Stepwise substitution of a nanobody against a DUF1641 domain-containing protein

The target was a DUF1641 domain-containing protein from Chloroflexota.

Target sequence: MTNQEALKLIRQILKAPDDEALEKIVTLNLPAIDGTFFSVLNQSVQQLRREDKPEIAEALESLGDRMLRMKTLI

Starting nanobody, numbered sequentially along the chain: QLQLVESGGGLVQAGGSLRLSCTASGSGVAMGWFRQGPGKEREFVASILGFDGATYYVDSVKGRFTISRDNAKNTLYLQMNSLKSEDTAVYYCAAKTFGSGWKYGHWGKGTRVTVSS

Folding the sequences together gives this model.
Amino acid sequence: MTNQEALKLIRQILKAPDDEALEKIVTLNLPAIDGTFFSVLNQSVQQLRREDKPEIAEALESLGDRMLRMKTLI
Amino acid sequence: QLQLVESGGGLVQAGGSLRLSCTASGSGVAMGWFRQGPGKEREFVASILGFDGATYYVDSVKGRFTISRDNAKNTLYLQMNSLKSEDTAVYYCAAKTFGSGWKYGHWGKGTRVTVSS
């Protein structure tokens, strides 16, 4: 996927009203989720920490960990 | 603990405007407004992301309602224009934070909005 597509997906996930909606969004996009997605997510985490927004940065880190588990089925 | 307190509800004539405020003790990954009309389930109205400030609305309020956040005051706003009788509801401020879940887990007590004709 492209950097713009990754940002759009992050926004869709963040607006999900609950875990069920989040799981549906991630599941529908699993084939497209790749190294570019995780790179964009990590860059966003680092930027949020530089902006002194640690709570939001931790939230995105936890999202990344969850999505990695779903992608790898560990 | 994230605490949310709404204000600004009241009685307003159809076609009128009202601005709701929500004072928060902190930030969430997303903040939003929900509403519950008489005898109805709570429904999504609008949200704003903490990540980049992107906003989202239910179709029935698009072009009439505007969500915004003043980060310096830790205050979330809902500007409601061109109000209709179907907008009558208790309006709730909500925040999504992290834990093991990805859900709106923090809620205010609500502020009542009544739209009369």
């Amino acid at each position: 996927m492209t950097n713009q597509e990754a940002l759009k997906l992050i926004r869709q996930i963040l607006k999900a009203p609950d875990d069920e909606a989040l799981e549906k969004i991630v599941t529908l996009n699993l084939p497209a989720i790749d190294g570019t997605f995780f790179s964009v997510l990590n860059q966003s985490v680092q930027q949020l920490r530089r902006e002194d927004k640690p709570e939001i940065a931790e939230a995105l880190e936890s999202l990344g960990d969850r999505m990695l588990r779903m992608k790898t089925l560990i | 603990q994230l605490q949310l307190v709404e204000s600004g509800g009241g009685l307003v004539q159809a076609g009128g405007s009202l601005r709701l405020s929500c004072t928060a003790s902190g930030s969430g990954v997303a903040m939003g407004w929900f509403r519950q009309g008489p005898g109805k389930e709570r429904e999504f109205v609008a949200s704003i992301l903490g990540f980049d400030g992107a906003t989202y609305y239910v179709d029935s309020v698009k072009g009439r309602f505007t969500i915004s956040r003043d980060n310096a005051k830790n205050t979330l706003y809902l500007q409601m224009n061109s109000l209709k009788s179907e907008d009558t509801a208790v309006y709730y401020c909500a925040a999504k934070t992290f834990g093991s879940g990805w859900k709106y887990g923090h809620w205010g007590k609500g502020t009542r909005v009544t739209v009369s004709s």

All structures and binding effects described here came from computation, not experiment.

The first step made F51L+G53D in the binder. F51 had packed against target L7, I10, L14, S44 and L60, while G53 had no steady target contact. Predicted binding was stronger, and the variant became the incumbent, the design on which further substitutions were made. L51 packed against target L14 and L48, D53 found no steady partner, and binder W102 gained contact with target D19, although binder R69 approached the like-charged target K53. Neither substitution could be credited alone.

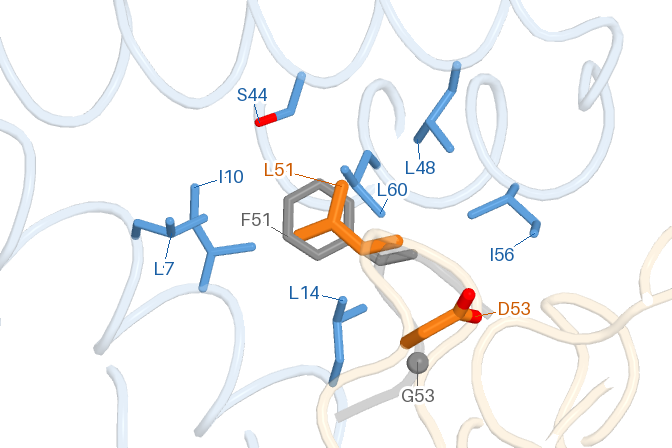
F51L+G53D with target L7, I10, L14, S44, L48 and L60, showing old side chains in gray, new ones in orange and target residues in blue. These views use one predicted model apiece and draw its polar contacts as dashes; the text goes by what most predictions agree on, which may be fewer bonds.

L51I then replaced the binder leucine that lay against target L14 and L48. Computed binding went down, and leucine was kept. I51 still touched target L14 but exchanged L48 for L60. The two side chains are equal in size, so branching next to the backbone probably suited this hydrophobic patch less well.

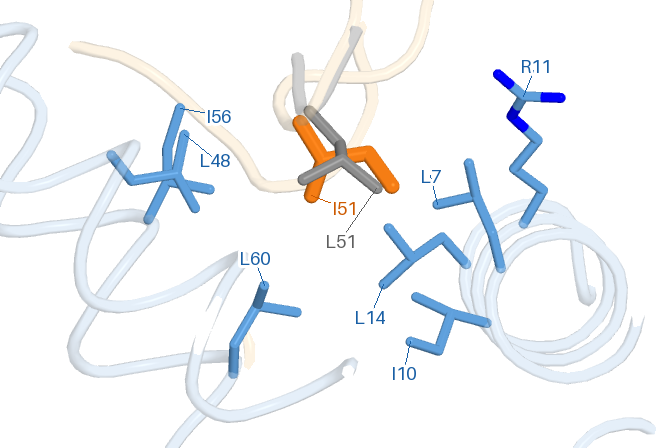
L51I among target L7, I10, L14, L48, I56 and L60.

Binder D52A removed the carboxylate that formed a salt bridge with target R11. The predicted effect was strongly negative, and D52 stayed. The variant could not be placed confidently on the target, suggesting that the charge pair helped anchor the binder.

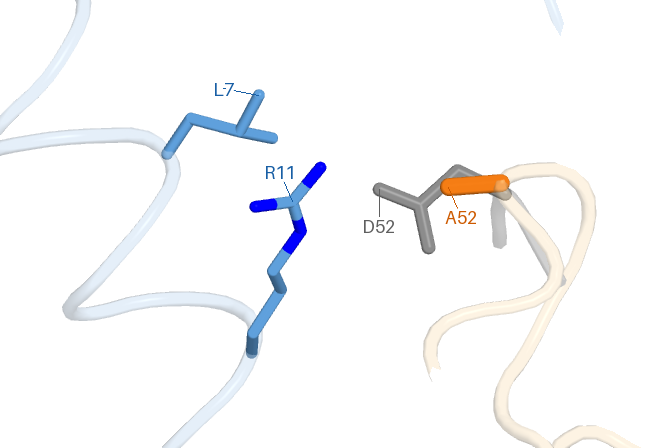
D52A laid onto the incumbent's pose, with target L7 and R11.

G50T added a side chain where the binder only grazed target L48, K53 and I56. Predicted affinity decreased, so the substitution was dropped. T50 made only marginal contact with target K53 and I56, while binder W102 picked up target A16. A short, branched, polar residue may have constrained the loop without adding useful packing.

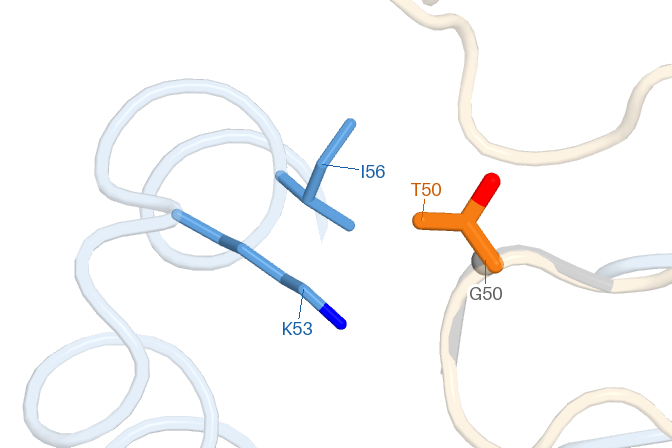
G50T beside target K53 and I56.

Next came L51M+W102H. Binder L51 had contacted target L14 and L48; W102 had packed against target L14, D18, D19 and L22 and hydrogen-bonded to the backbones of I13 and D18. The pair was computed to be highly unfavorable and was discarded. No reliable pose emerged. The smaller, more polar histidine may have covered less of the tryptophan's site, but methionine could also have contributed.

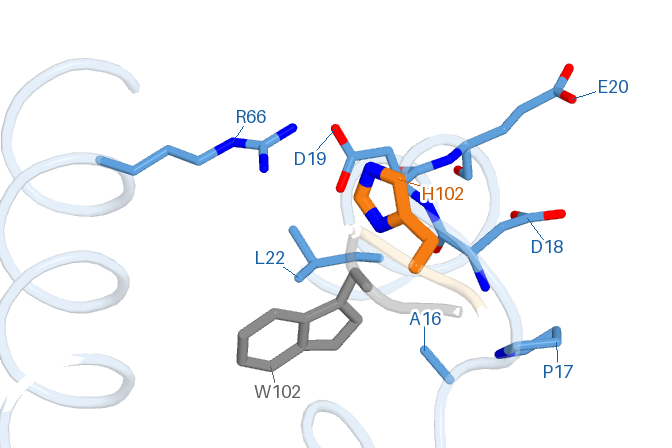
W102H overlaid on the incumbent's pose, with target A16, D18, D19 and L22.

G101Y+W102F changed the same tryptophan together with the binder glycine that skimmed target D18 and D19. Predicted binding was much weaker, and the incumbent stood. The variant's placement was uncertain. Phenylalanine lacks the indole hydrogen-bond donor and tyrosine may have crowded the loop, but these effects were not separated.

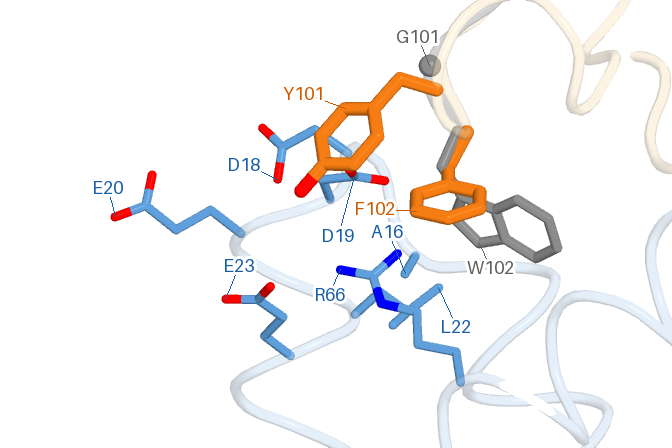
G101Y+W102F on the incumbent's pose, near target A16, D18, D19, E20 and L22.

In F98I+K103F, the binder gave up a ring resting on target A59 and S62 and a lysine lying against target D18. Computed binding fell sharply, and neither substitution was retained. No dependable contacts could be assigned. Losing a positive charge beside an acidic target loop was one possible cause, and poor fit of isoleucine another.

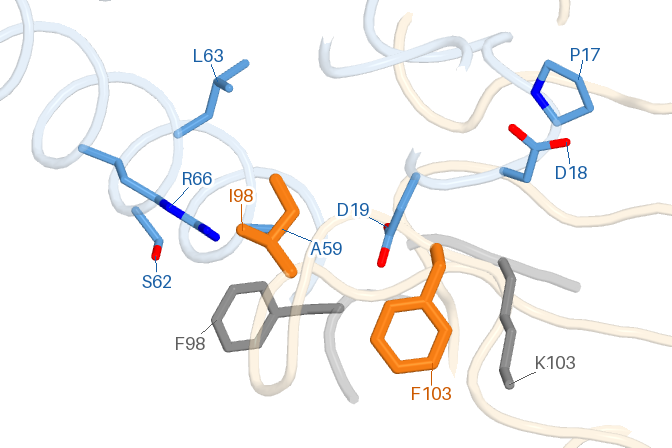
F98I+K103F with target D18, D19, A59, S62 and L63.

L51A shortened the binder side chain that reached target L14 and L48. Predicted affinity decreased greatly, and L51 remained. The complex had no well-defined arrangement, probably because a methyl group could not fill the hydrophobic site. Together with L51I, this suggested that both size and shape mattered here.

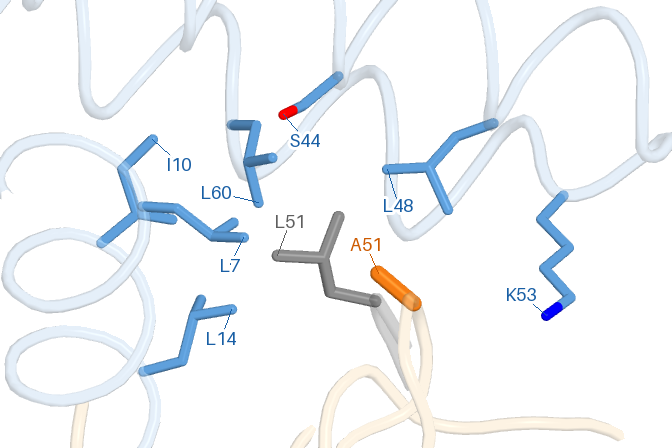
L51A superposed on the incumbent's pose, with target I10, L14, L48 and L60.

K96F replaced a binder lysine that hydrogen-bonded to the backbone of target L14, K15 and A16. The substitution was computed to be very unfavorable and was not adopted. No pose was predicted with confidence. Carbonyls at the end of a helix are good partners for an ammonium group, and a phenyl ring presumably left them unsatisfied.

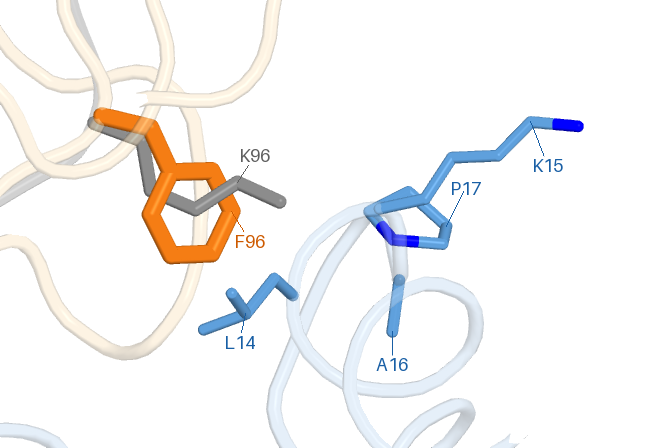
K96F laid onto the incumbent's pose, beside target L14, K15, A16 and P17.

L49V+Y104N altered binder L49, which packed against target R11 and L14, and Y104, which brushed target P17. The predicted effect was large and negative, leaving the incumbent in place. The binding geometry was unresolved. Valine may have been too short to reach the target helix, or the tyrosine may have supported its own loop.

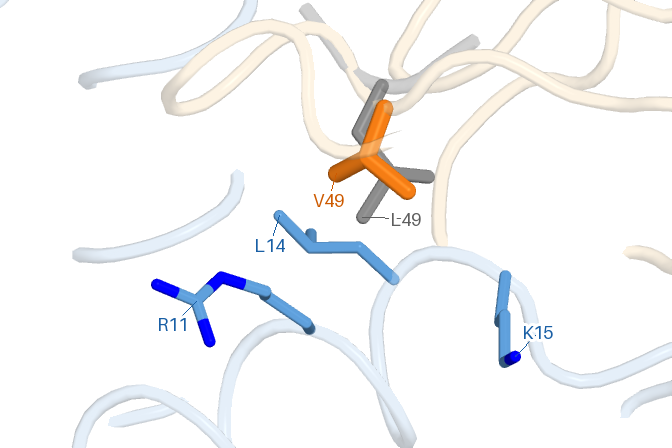
L49V with target R11, L14 and K15.

S27Y enlarged a binder residue in faint contact with target I56. Predicted binding was essentially unchanged, and serine was kept. Y27 packed against target K53 and I56, and binder R69 no longer sat close to target K53. These apparent gains did not explain the neutral result.

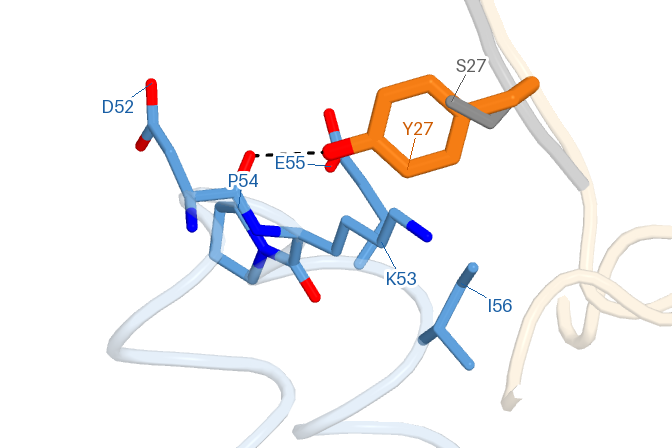
S27Y near target D52, K53, P54, E55 and I56.

A30L extended a binder alanine that just reached target L14. Computed binding went down, so alanine stayed. L30 only grazed target L14 and K15, suggesting that the extra bulk found no pocket to fill.

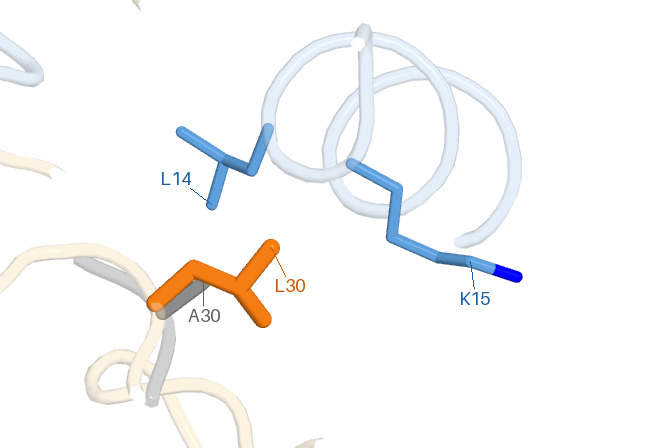
A30L beside target L14 and K15.

With G28W, tryptophan replaced a binder glycine that lightly touched target I56. Predicted affinity dropped steeply, and the variant was set aside. It had no trustworthy pose. The loop may have needed glycine's flexibility or lacked room for an indole.

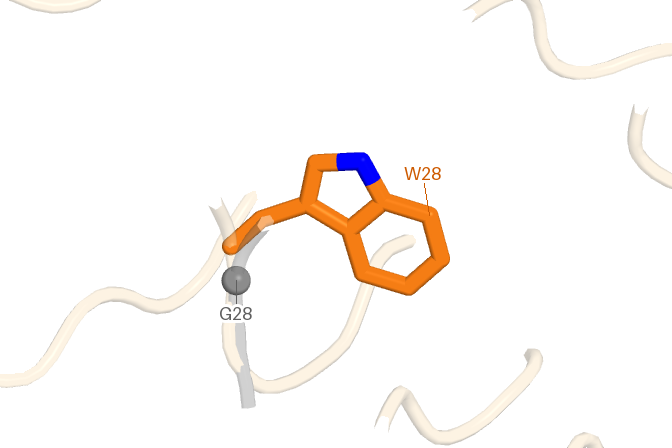
G28W, with no target residue close enough to be drawn.

G50L returned to the binder glycine at the edge of target L48, K53 and I56. The predicted effect was positive, and this design became the incumbent. L50 packed against target I56, and its backbone hydrogen-bonded to target K53. Binder S27, L49 and N71 gained contacts with target E55, K15 and K53, respectively, while binder L51 lost target L48. Leucine's longer, nonpolar side chain probably reached a surface that threonine could not use.

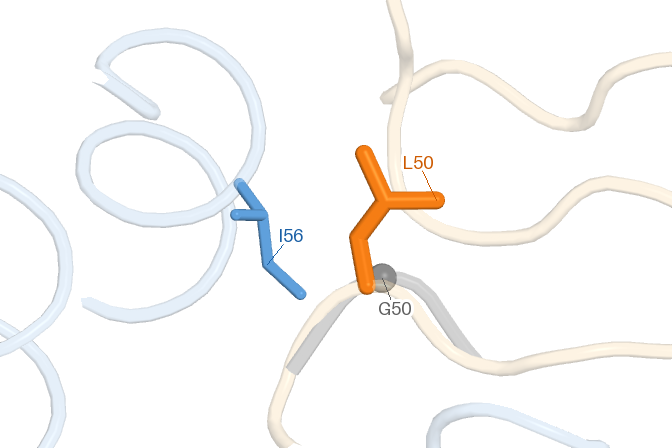
G50L next to target I56.

Binder Y56Q removed a ring that lay against target K15. Predicted binding was weaker, and tyrosine was retained. Q56 scarcely reached that lysine, and binder L49 lost its packing with target R11. The flat ring likely offered the lysine's aliphatic chain a better surface than a flexible amide did.

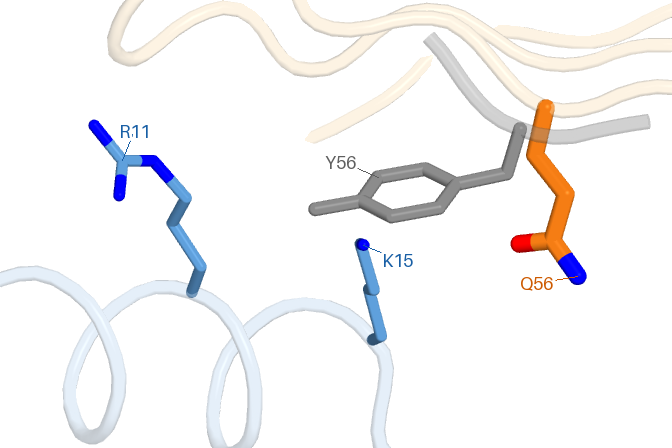
Y56Q with target R11 and K15.

L49I+D52I changed two binder partners of target R11: L49, which also packed against target L14 and K15, and D52, which supplied the salt bridge. Computed binding went far down, and both substitutions were rejected. The binder could not be positioned reliably. Loss of the charge pair was consistent with D52A, although L49I may have added to the cost.

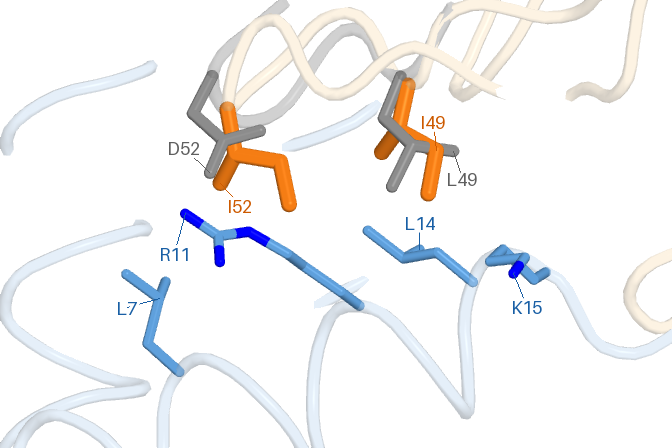
L49I+D52I on the incumbent's pose, with target L7, R11, L14 and K15.

F98K put a charged side chain in place of the binder ring on target A59 and S62. Predicted affinity increased greatly, and the variant took over as incumbent. K98 kept both packing contacts and added a salt bridge with target E58 and a hydrogen bond to target S62. Binder W102 lost its packing against target L14 and D18. Lysine apparently suited this partly polar helix face, covering it with its hydrocarbon stem while its amine engaged the polar groups.

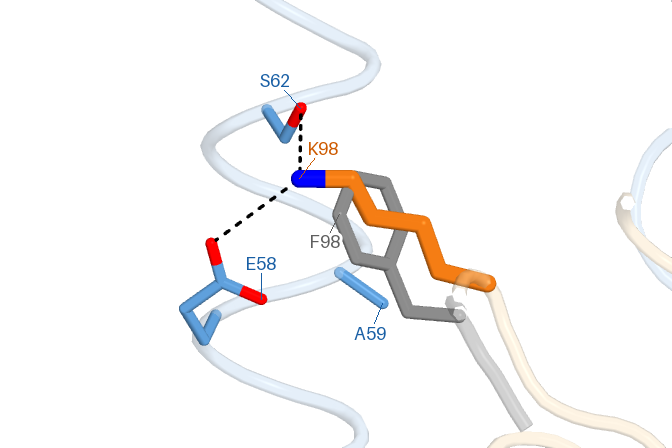
F98K beside target E58, A59 and S62.

L49I+K96E altered the binder leucine on target R11, L14 and K15 and the lysine bonded to the backbone of target L14 and A16. The combination was computed to be strongly unfavorable and was not carried forward. No convincing pose was found. Glutamate cannot donate hydrogen bonds to carbonyls, a plausible cause given K96F, but L49I was never tested alone.

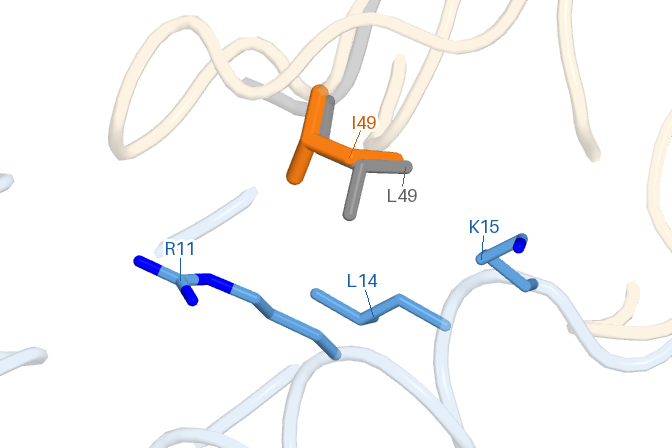
L49I overlaid on the incumbent's pose, with target R11, L14 and K15.

K98Y replaced the binder lysine that engaged target E58, A59 and S62. The predicted effect was negative, and lysine stayed. Y98 packed only against target S62, while binder W102 regained target L14 and D18 and lost D19. The hydroxyl apparently could not make up for the missing salt bridge and hydrogen bond.

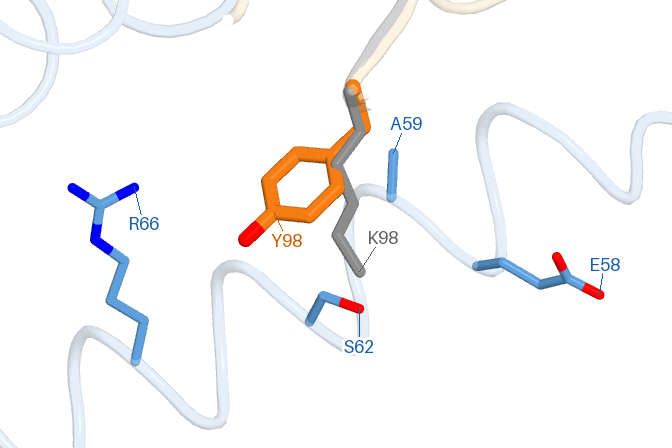
K98Y with target E58, A59, S62 and R66.

The best design overall carried G50L+F51L+G53D+F98K, and its predicted binding was much stronger than that of the starting nanobody. Its interface was modelled with confidence, and binder D53, initially unpaired, formed a salt bridge with target K53.

Final nanobody: QLQLVESGGGLVQAGGSLRLSCTASGSGVAMGWFRQGPGKEREFVASILLLDDATYYVDSVKGRFTISRDNAKNTLYLQMNSLKSEDTAVYYCAAKTKGSGWKYGHWGKGTRVTVSS

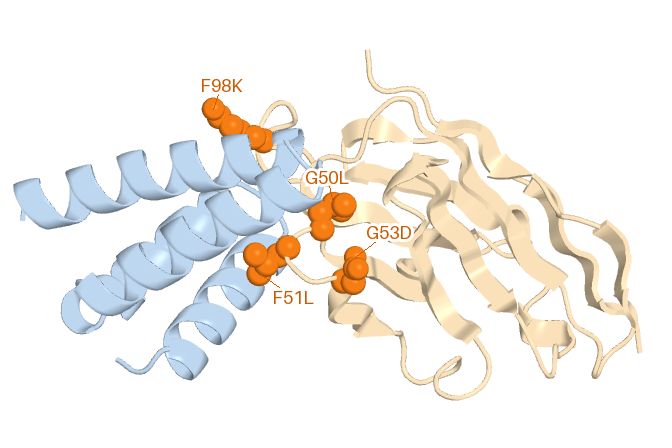
The final complex, with the target in pale blue, the binder in pale orange and the substituted side chains as orange spheres.

Overall, the predictions favored a binder that covered the target's hydrophobic patch around I10, L14 and I56 and surrounded it with matched charges. Leucines at binder positions 49, 50 and 51 supplied that packing, along with V29. Around them, the predictions favored an acid at binder position 52 for target R11, an aromatic ring at 56 for target K15, lysine at 96 for the target backbone at L14 and A16, and lysine at 98 for target E58 and S62. Binder W102 covered target D19, L22, A59 and L63, and binder K103 lay against target D18, although these two, like L49, were changed only in paired substitutions.

The predictions disfavored removing the charges at binder positions 52, 96 or 98, shortening L51, placing threonine at 50 or isoleucine at 51, and adding bulk at 28 or 30.